User: The target is a bacterial HIT domain-containing protein, and the binder is an 85-residue minibinder. Before we change anything, how does the starting design sit?
Target sequence: MEDMVKDPNCAYCMQGELVAKFGYPVCEMKTGFLYVFKEQSKKGRVVLAHRKHVSELIDLTDEERNDFFAEVAQVARAVHKVFQPDKVNYGAYGDTGHHLHFHIVPKYKGGEEWGGTFEMNSGRTMLTDAEYEKMAEDLRQALKEV
Starting binder sequence: GRYVPLDARELMELLRAVRAAREAAGNTDPELAEIEELIEDLLVPVFTGADGTRSSRRASRELVAALERSPLAGVFARILRRQAQ

Here is the predicted structure of the unmutated complex.
Amino acid sequence: MEDMVKDPNCAYCMQGELVAKFGYPVCEMKTGFLYVFKEQSKKGRVVLAHRKHVSELIDLTDEERNDFFAEVAQVARAVHKVFQPDKVNYGAYGDTGHHLHFHIVPKYKGGEEWGGTFEMNSGRTMLTDAEYEKMAEDLRQALKEV
Amino acid sequence: GRYVPLDARELMELLRAVRAAREAAGNTDPELAEIEELIEDLLVPVFTGADGTRSSRRASRELVAALERSPLAGVFARILRRQAQ
């Protein structure tokens, strides 16, 4: 087992009921775990959480950080393939969570928040489990081709 | 109510405490059930980076008020004392 410190207080480390409140699992990647974000006002929004329990980008080595960003880019290519957004925005936020993750947020011309920063979690647009699974499966297939 | 920033460790401490209190009461106390739901709702913005938003601050104030009128007031007071150290 490649051992990484797991924090029992961290949803991303434990990947159980806590992460399920906001993320629908897509797959494990080399550097992280990919989730469909459950609030979908920006259709196709996902979260890539690093597999290590580290707080910020600076807690990774240069090689680890470069590998992680290569996978952020790979996910963004898959999002473009499946959802055909006009642009993708990226963000890593949070002062009281201690596990590095990136929001990868497709945006559409004429849509909500075009030209501005994206809202973190409006709660407005929740989907059914079947809809989340369809999005996750489309992303899994796209990831094989990008 | 007042806003008290609580990190993942502190919220999980409160979650474990409210779950234990609910079990001791036979899972029949609606005020403890409300507190558990508020804690779970507040954990989402902590893990997703929305912990400073207007909606998460409102949820924090609601949680604080509920905690202070509950059997969990002692656990919450200990957390506050640790934050002040």

Model: Every structure and every binding outcome we discuss is a computed prediction, not a measurement. In the model, the binder's second helix does most of the work. Its F47 packs on the target's C10, A11 and F22, while its backbone hydrogen-bonds to the target's Y12 and H101. Next to it, T48 packs on the target's F22 and F37, V44 on K21 and F22, and V46 on T96. E40 forms a salt bridge with the target's K21. From helix 1, M12 packs on the target's N9 and L18, and R16 hydrogen-bonds to N9. In the loops, A50 packs on the target's M120, and D51 hydrogen-bonds to T96 although the like-charged D95 is close by.

User: Trial 1 makes two mutations, F to A at position 47 and D to S at position 51. What happens?

Model: The modelled interaction gets much weaker, so the working design stays as it was. F47 fills a greasy patch in helix 2, and D51 holds the target's T96 from the loop. With both changed, the model no longer gives a trustworthy pose, so there are no new contacts to read. Alanine is much smaller than phenylalanine, which probably leaves the patch underfilled, but the trial can't separate the two mutations.

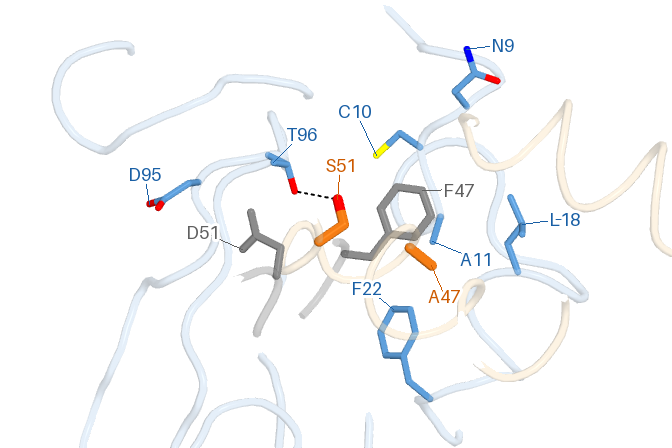
F to A at position 47 and D to S at position 51, old side chains gray and new ones orange, near the target's N9, C10, A11, L18, F22, D95 and T96 in blue. The close-ups each come from a single predicted structure, whose polar contacts are dashed; the discussion ignores those that don't recur across predictions.

User: Trial 2 keeps a ring at that position: F to H at position 47, with A to M at position 66. Does a ring suffice?

Model: The pair is predicted to weaken binding greatly, and it is dropped. A66, in helix 3, has no steady contact with the target, whereas F47 is central. Again no reliable pose emerges. Histidine is aromatic but more polar than phenylalanine, which may suit the greasy patch poorly; the mutation at 66 could also contribute.

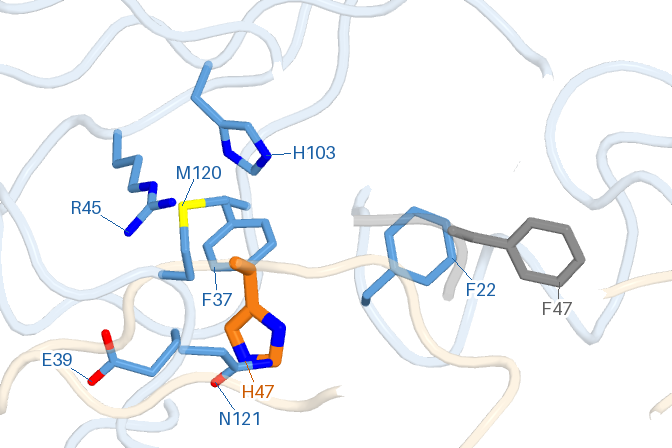
F to H at position 47, laid onto the earlier design's pose, near the target's F22, F37, E39, R45, H103, M120 and N121.

User: Trial 3 tests position 47 alone, F to N. Is a small polar side chain any better?

Model: It is expected to leave affinity about where it was, so it isn't adopted. N47 keeps the backbone hydrogen bonds to the target's Y12 and H101 and still packs on F22, but loses C10 and A11. Elsewhere, the binder's D7 gains a hydrogen bond to the target's H98. The kept backbone bonds and this new contact may offset the lost packing.

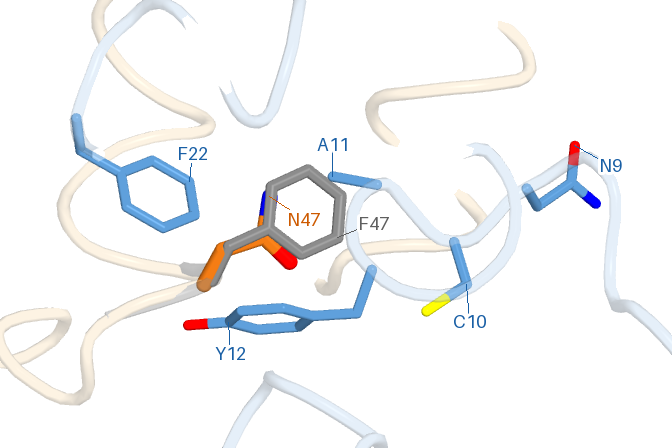
F to N at position 47, near the target's N9, C10, A11, Y12 and F22.

User: Trial 4 moves to helix 1, with R to H at position 9. What does the model say?

Model: It sees no real change in binding, and R9 stays. The arginine only grazes the target's N9. H9 packs on N9 and hydrogen-bonds to the target's D7. Those extra contacts bring no predicted gain, perhaps because they lie at the edge of the interface.

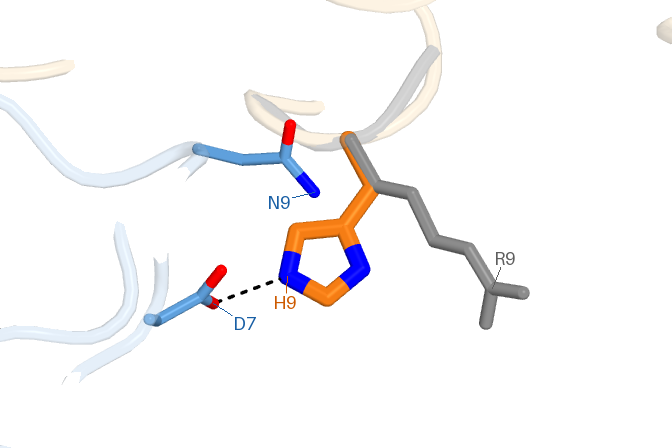
R to H at position 9, near the target's D7 and N9.

User: Trial 5 mutates L to M at position 6, in the loop before helix 1. Does it matter?

Model: The new version is more likely to bind, by the model, so M6 joins the working design. The contacts don't explain why: L6 only brushed the target's T96, M6 touches nothing steadily, and the binder's neighboring D7 loses its packing on T96.

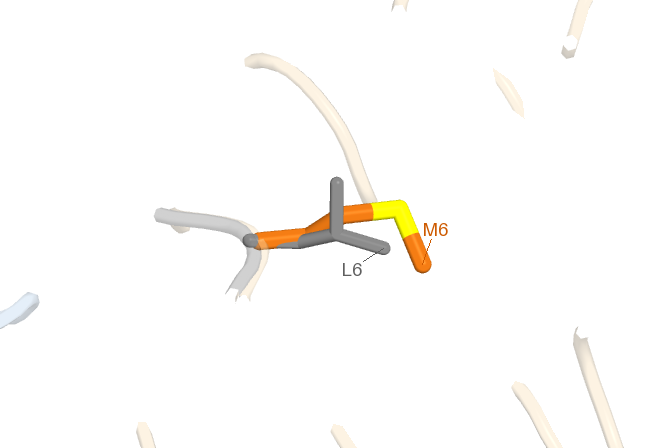
L to M at position 6, with no target residue close enough to be drawn.

User: Trial 6 takes that new M6 to A and adds R to E at position 9. How does that fare?

Model: It is expected to reduce affinity, so M6 and R9 both stay. A6 makes only a glancing contact with the target's T96. At position 9, the arginine's packing on the target's N9 shrinks to a light touch. New packing by the binder's L43 on the target's L18 and by D51 on D95 doesn't compensate. The loss could come from either mutation.

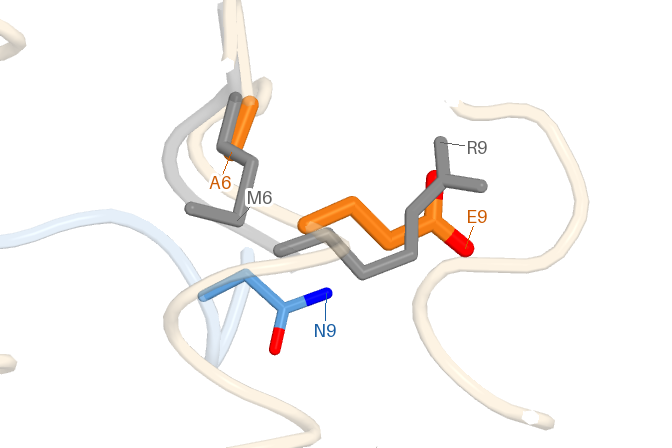
R to E at position 9 and M to A at position 6, near the target's N9.

User: Trial 7 repeats R to E at position 9, now with M to A at position 12. What follows?

Model: This double change is expected to hurt, and neither mutation is kept. E9 loses the target's N9 altogether. M12, which packed on the target's N9 and L18, becomes an alanine that merely grazes N9. The binder's R19 also gives up its salt bridge with the target's E17, though E37 gains one with K21. Alanine is probably too short to replace methionine's packing, but E9 may share the blame.

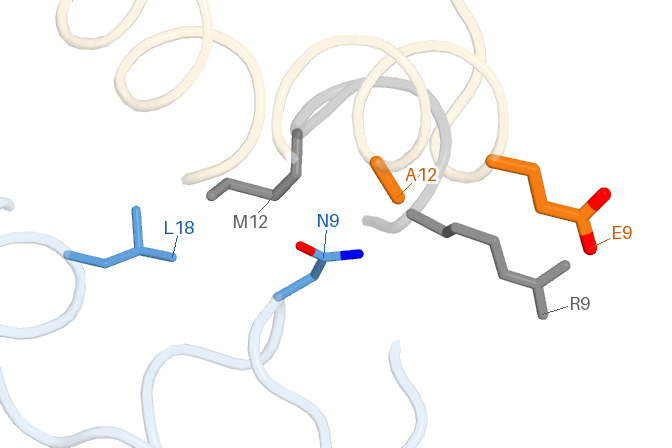
M to A at position 12 and R to E at position 9, near the target's N9 and L18.

User: Trial 8 is a single mutation in helix 2, V to P at position 46. Can the helix take it?

Model: Apparently not: the modelled interaction gets far weaker, and V46 stays. The valine packs on the target's T96, next door to F47. With proline, no dependable pose remains. Proline is a poor fit inside most helices, so it may disturb the segment that carries the main contacts.

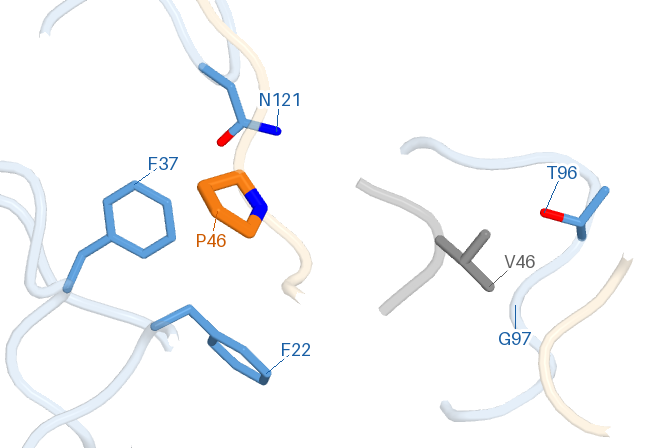
V to P at position 46, laid onto the earlier design's pose, near the target's F22, F37, T96, G97 and N121.

User: Trial 9 combines E to A at position 23 with P to D at position 45. Does the model favor it?

Model: Yes, the pair is predicted to strengthen binding, and both mutations enter the working design. Position 23, in helix 1, has no steady target contact before or after. At 45, in helix 2, proline barely met the target's N121, while D45 hydrogen-bonds to it. F47 also gains packing on the target's N9 and L18, and T48 on M120. A polar partner for asparagine is a likely reason, though the two mutations weren't separated.

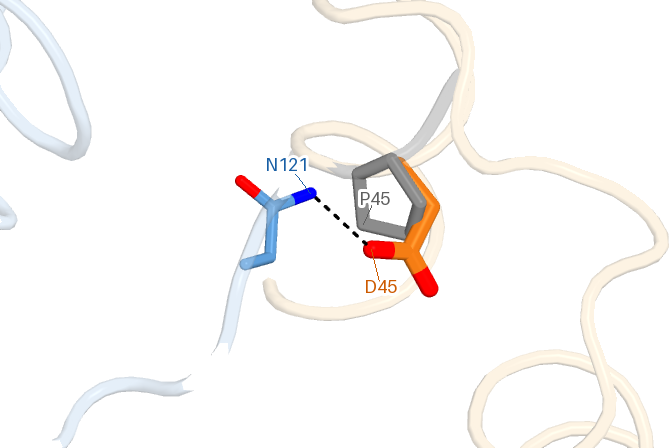
P to D at position 45, near the target's N121.

User: Trial 10 tries F to I at position 47 and R to N at position 19. Will a branched greasy side chain do?

Model: Binding is predicted to weaken greatly, so the working design keeps F47 and R19. I47 still packs on the target's A11, L18 and F22, and now Y12, but loses N9, C10 and the backbone hydrogen bond to Y12. N19, in helix 1, loses the salt bridge with the target's E17, as expected for an uncharged side chain. The drop can't be divided between them.

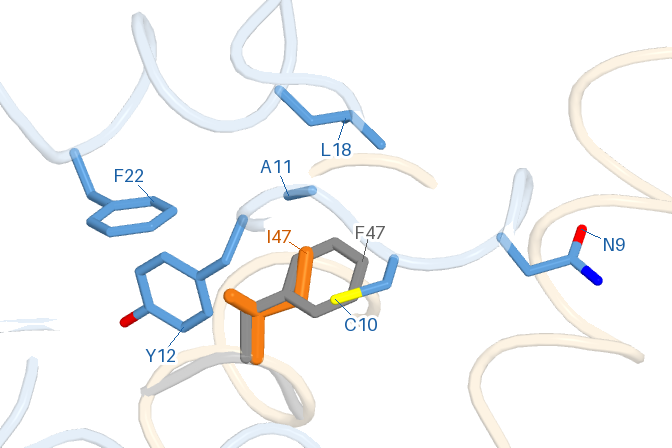
F to I at position 47, near the target's N9, C10, A11, Y12, L18 and F22.

User: Trial 11 lengthens an acid in helix 2, D to E at position 41. Any effect?

Model: Essentially none is predicted, and D41 stays. Neither side chain has a steady contact with the target, and the charge is the same, which fits the flat result.

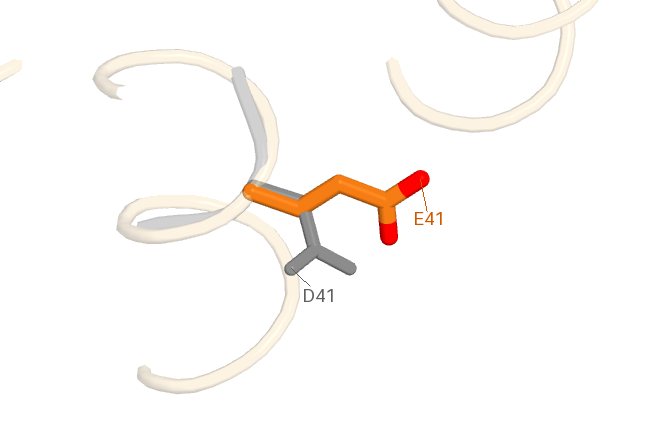
D to E at position 41, with no target residue close enough to be drawn.

User: Trial 12 pairs D to E at position 7 with R to N at position 16. What changes?

Model: The contacts shift, but predicted affinity holds level, so the pair isn't adopted. In the loop, D7 grazed the target's T96, while E7 hydrogen-bonds to H98. In helix 1, R16 had only a faint contact with the target's N9, and N16 has none. Gain and loss may simply balance.

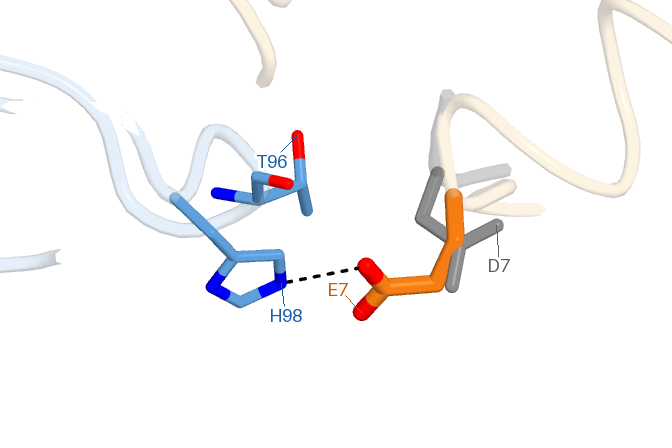
D to E at position 7, near the target's T96 and H98.

User: Trial 13 returns to position 47 with F to L, plus R to K at position 19. Is this gentler?

Model: It is still less likely to bind, by the model, and the working design is unchanged. L47 keeps both backbone hydrogen bonds and packs on the target's A11, Y12 and F22, but loses N9, C10 and L18. K19 keeps the positive charge, yet loses the salt bridge with the target's E17. Leucine lacks phenylalanine's flat ring, which may cost packing; the change at 19 may matter too.

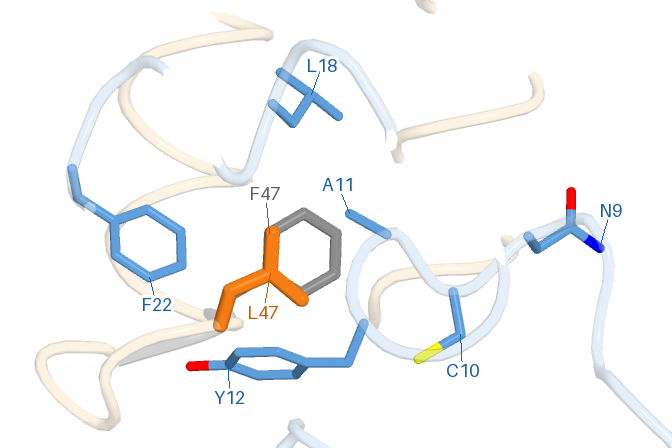
F to L at position 47, near the target's N9, C10, A11, Y12, L18 and F22.

User: Trial 14 has D to E at position 45 and D to N at position 51. Does either spot want a different polar group?

Model: The model shows no clear preference, so both aspartates remain. E45 keeps the hydrogen bond to the target's N121 and packs on it as well. N51 keeps a hydrogen bond to T96 and removes the like charge near the target's D95, but loses its packing on T96. F47 also loses the target's N9 and L18, which may cancel any benefit.

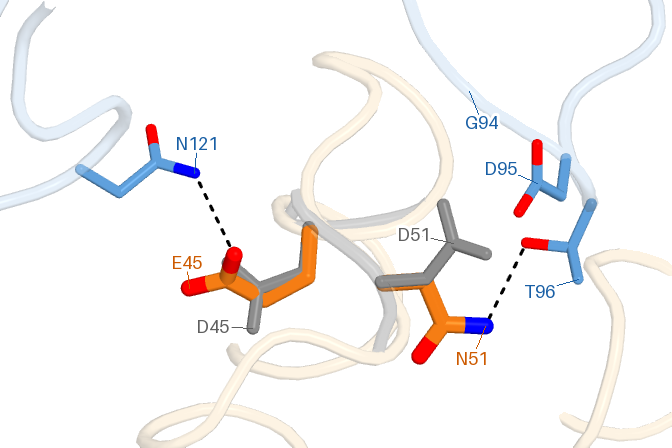
D to N at position 51 and D to E at position 45, near the target's G94, D95, T96 and N121.

User: Trial 15 mutates E to L at position 40 and E to R at position 34. That gives up a salt bridge, doesn't it?

Model: It does, yet the pair is expected to enhance affinity, and both mutations are carried forward. In helix 2, E40 packed on the target's K21 and paired with its charge; L40 keeps only the packing. R34, in the same helix, has no steady target contact, like the glutamate before it. Leucine may pack well against the greasy part of lysine's chain, but R34's share is unknown.

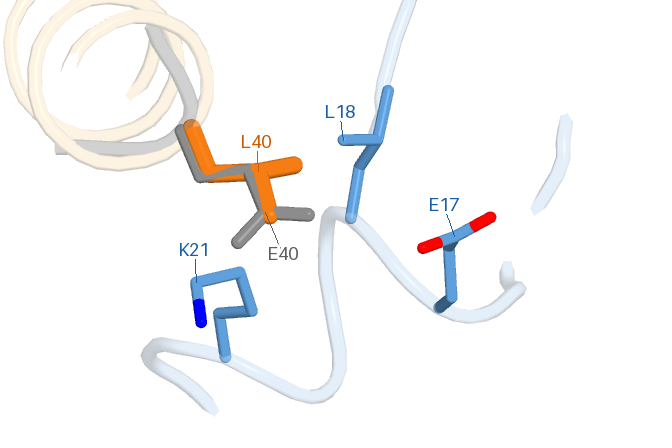
E to L at position 40, near the target's E17, L18 and K21.

User: Trial 16 brings F to M at position 47 and G to F at position 49. Can the added ring make up for the one removed?

Model: No, the modelled interaction becomes much weaker, and both mutations are dropped. M47 packs on the target's A11, Y12 and F22, but both backbone hydrogen bonds vanish. In the loop, F49 packs on the target's Y93, G94, D95 and M120, where G49 only skimmed the surface. Meanwhile D45 loses its bond to N121, and T48 its backbone bond to H103. The bulk at 49 may push neighbors out of place, though M47 could be equally responsible.

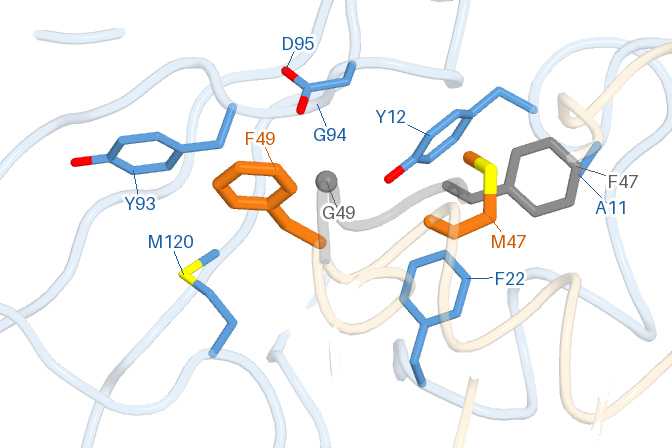
F to M at position 47 and G to F at position 49, near the target's A11, Y12, F22, Y93, G94, D95 and M120.

User: Trial 17 isolates D to N at position 51. What does it do alone?

Model: Predicted binding barely moves, so D51 stays. N51 keeps the hydrogen bond to the target's T96 but loses the packing there. Asparagine is close to aspartate in size and also polar, which may be why it is tolerated.

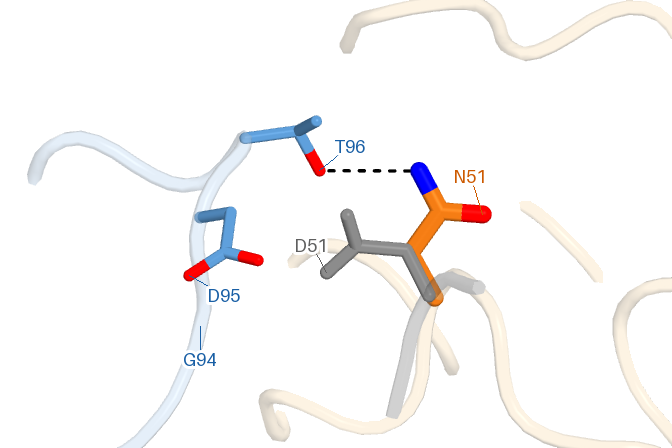
D to N at position 51, near the target's G94, D95 and T96.

User: Trial 18 isolates the glycine position, with G to L at position 49. Is bulk welcome there?

Model: It is predicted to weaken binding severely, and G49 is kept. L49 packs on the target's A92, Y93, G94 and H101, yet A50 beside it loses the target's M120. More contact clearly isn't enough here; the likely reason is that the spot has little room for a side chain.

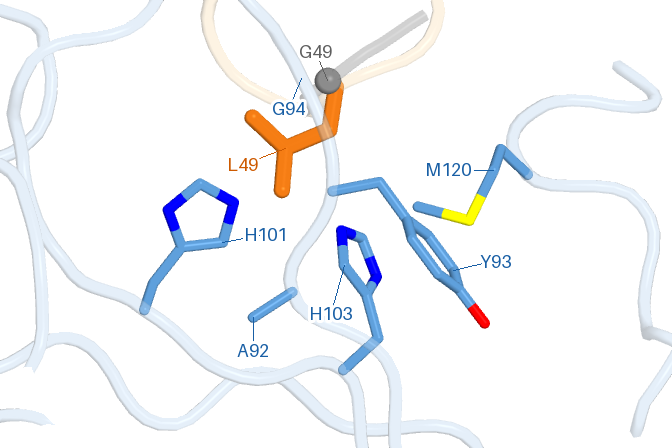
G to L at position 49, near the target's A92, Y93, G94, H101, H103 and M120.

User: Trial 19 changes V to Q at position 46 and T to D at position 48. Does more polarity help helix 2?

Model: The pair is expected to hurt badly, and the working design stands. Q46 packs on the target's T96. D48 keeps packing on F22 and F37 and its hydrogen bonds to H103 and N121, but loses M120, while D45 loses its bond to N121. A negative charge beside two aromatic rings is a plausible problem, but Q46 isn't ruled out.

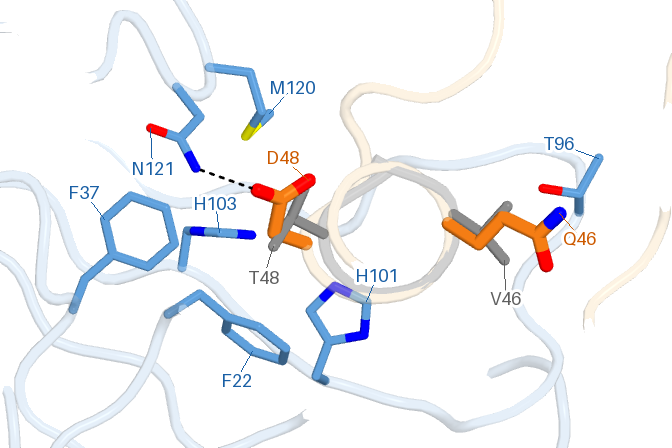
T to D at position 48 and V to Q at position 46, near the target's F22, F37, T96, H101, H103, M120 and N121.

User: So which design is best overall, and what does it carry?

Model: It is the working design left by trial 15, with M6, A23, R34, L40 and D45. By the model, it is far more likely to bind than the starting design.
Final binder sequence: GRYVPMDARELMELLRAVRAARAAAGNTDPELARIEELILDLLVDVFTGADGTRSSRRASRELVAALERSPLAGVFARILRRQAQ

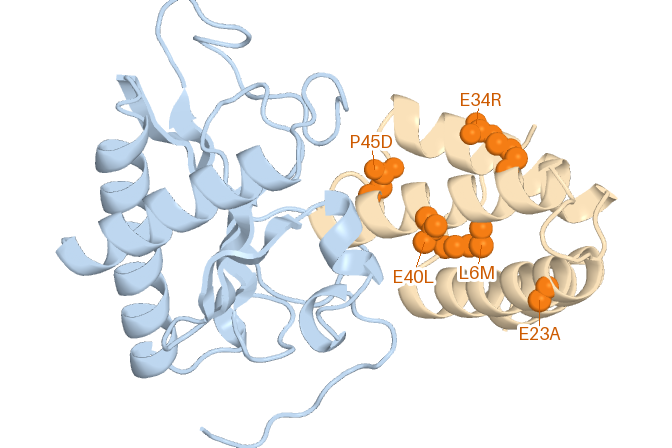
The whole final complex, target pale blue and binder pale orange, with the side chains that differ from the start as orange spheres.

User: What does this target want from a binder, then?

Model: The predictions favor a helix whose greasy face meets the target's A11, K21 and F22, with polar contacts around it. Position 47 is the center. Phenylalanine is the safest choice: A, H, I, L and M all came with predicted losses, though always beside a second mutation, and N alone was neutral. V44 packs alongside, and T48 combines packing on the target's F22 and F37 with hydrogen bonds; a charge at 48 looks risky.

At 40, leucine against the target's K21 looks better than a salt bridge, and at 45 an acid that reaches N121 looks better than proline, but each gain came with a partner mutation. On helix 1, a long greasy side chain at 12 and arginine at 19, facing the target's E17, seem worth keeping, with the same caution. Position 51 wants a polar group for the target's T96, and D or N serves equally well.

The clearest warnings come from single mutations: avoid proline at 46, and keep glycine at 49, where leucine gained contacts and still lost badly. Methionine at 6 is favored too, for reasons the contacts don't show.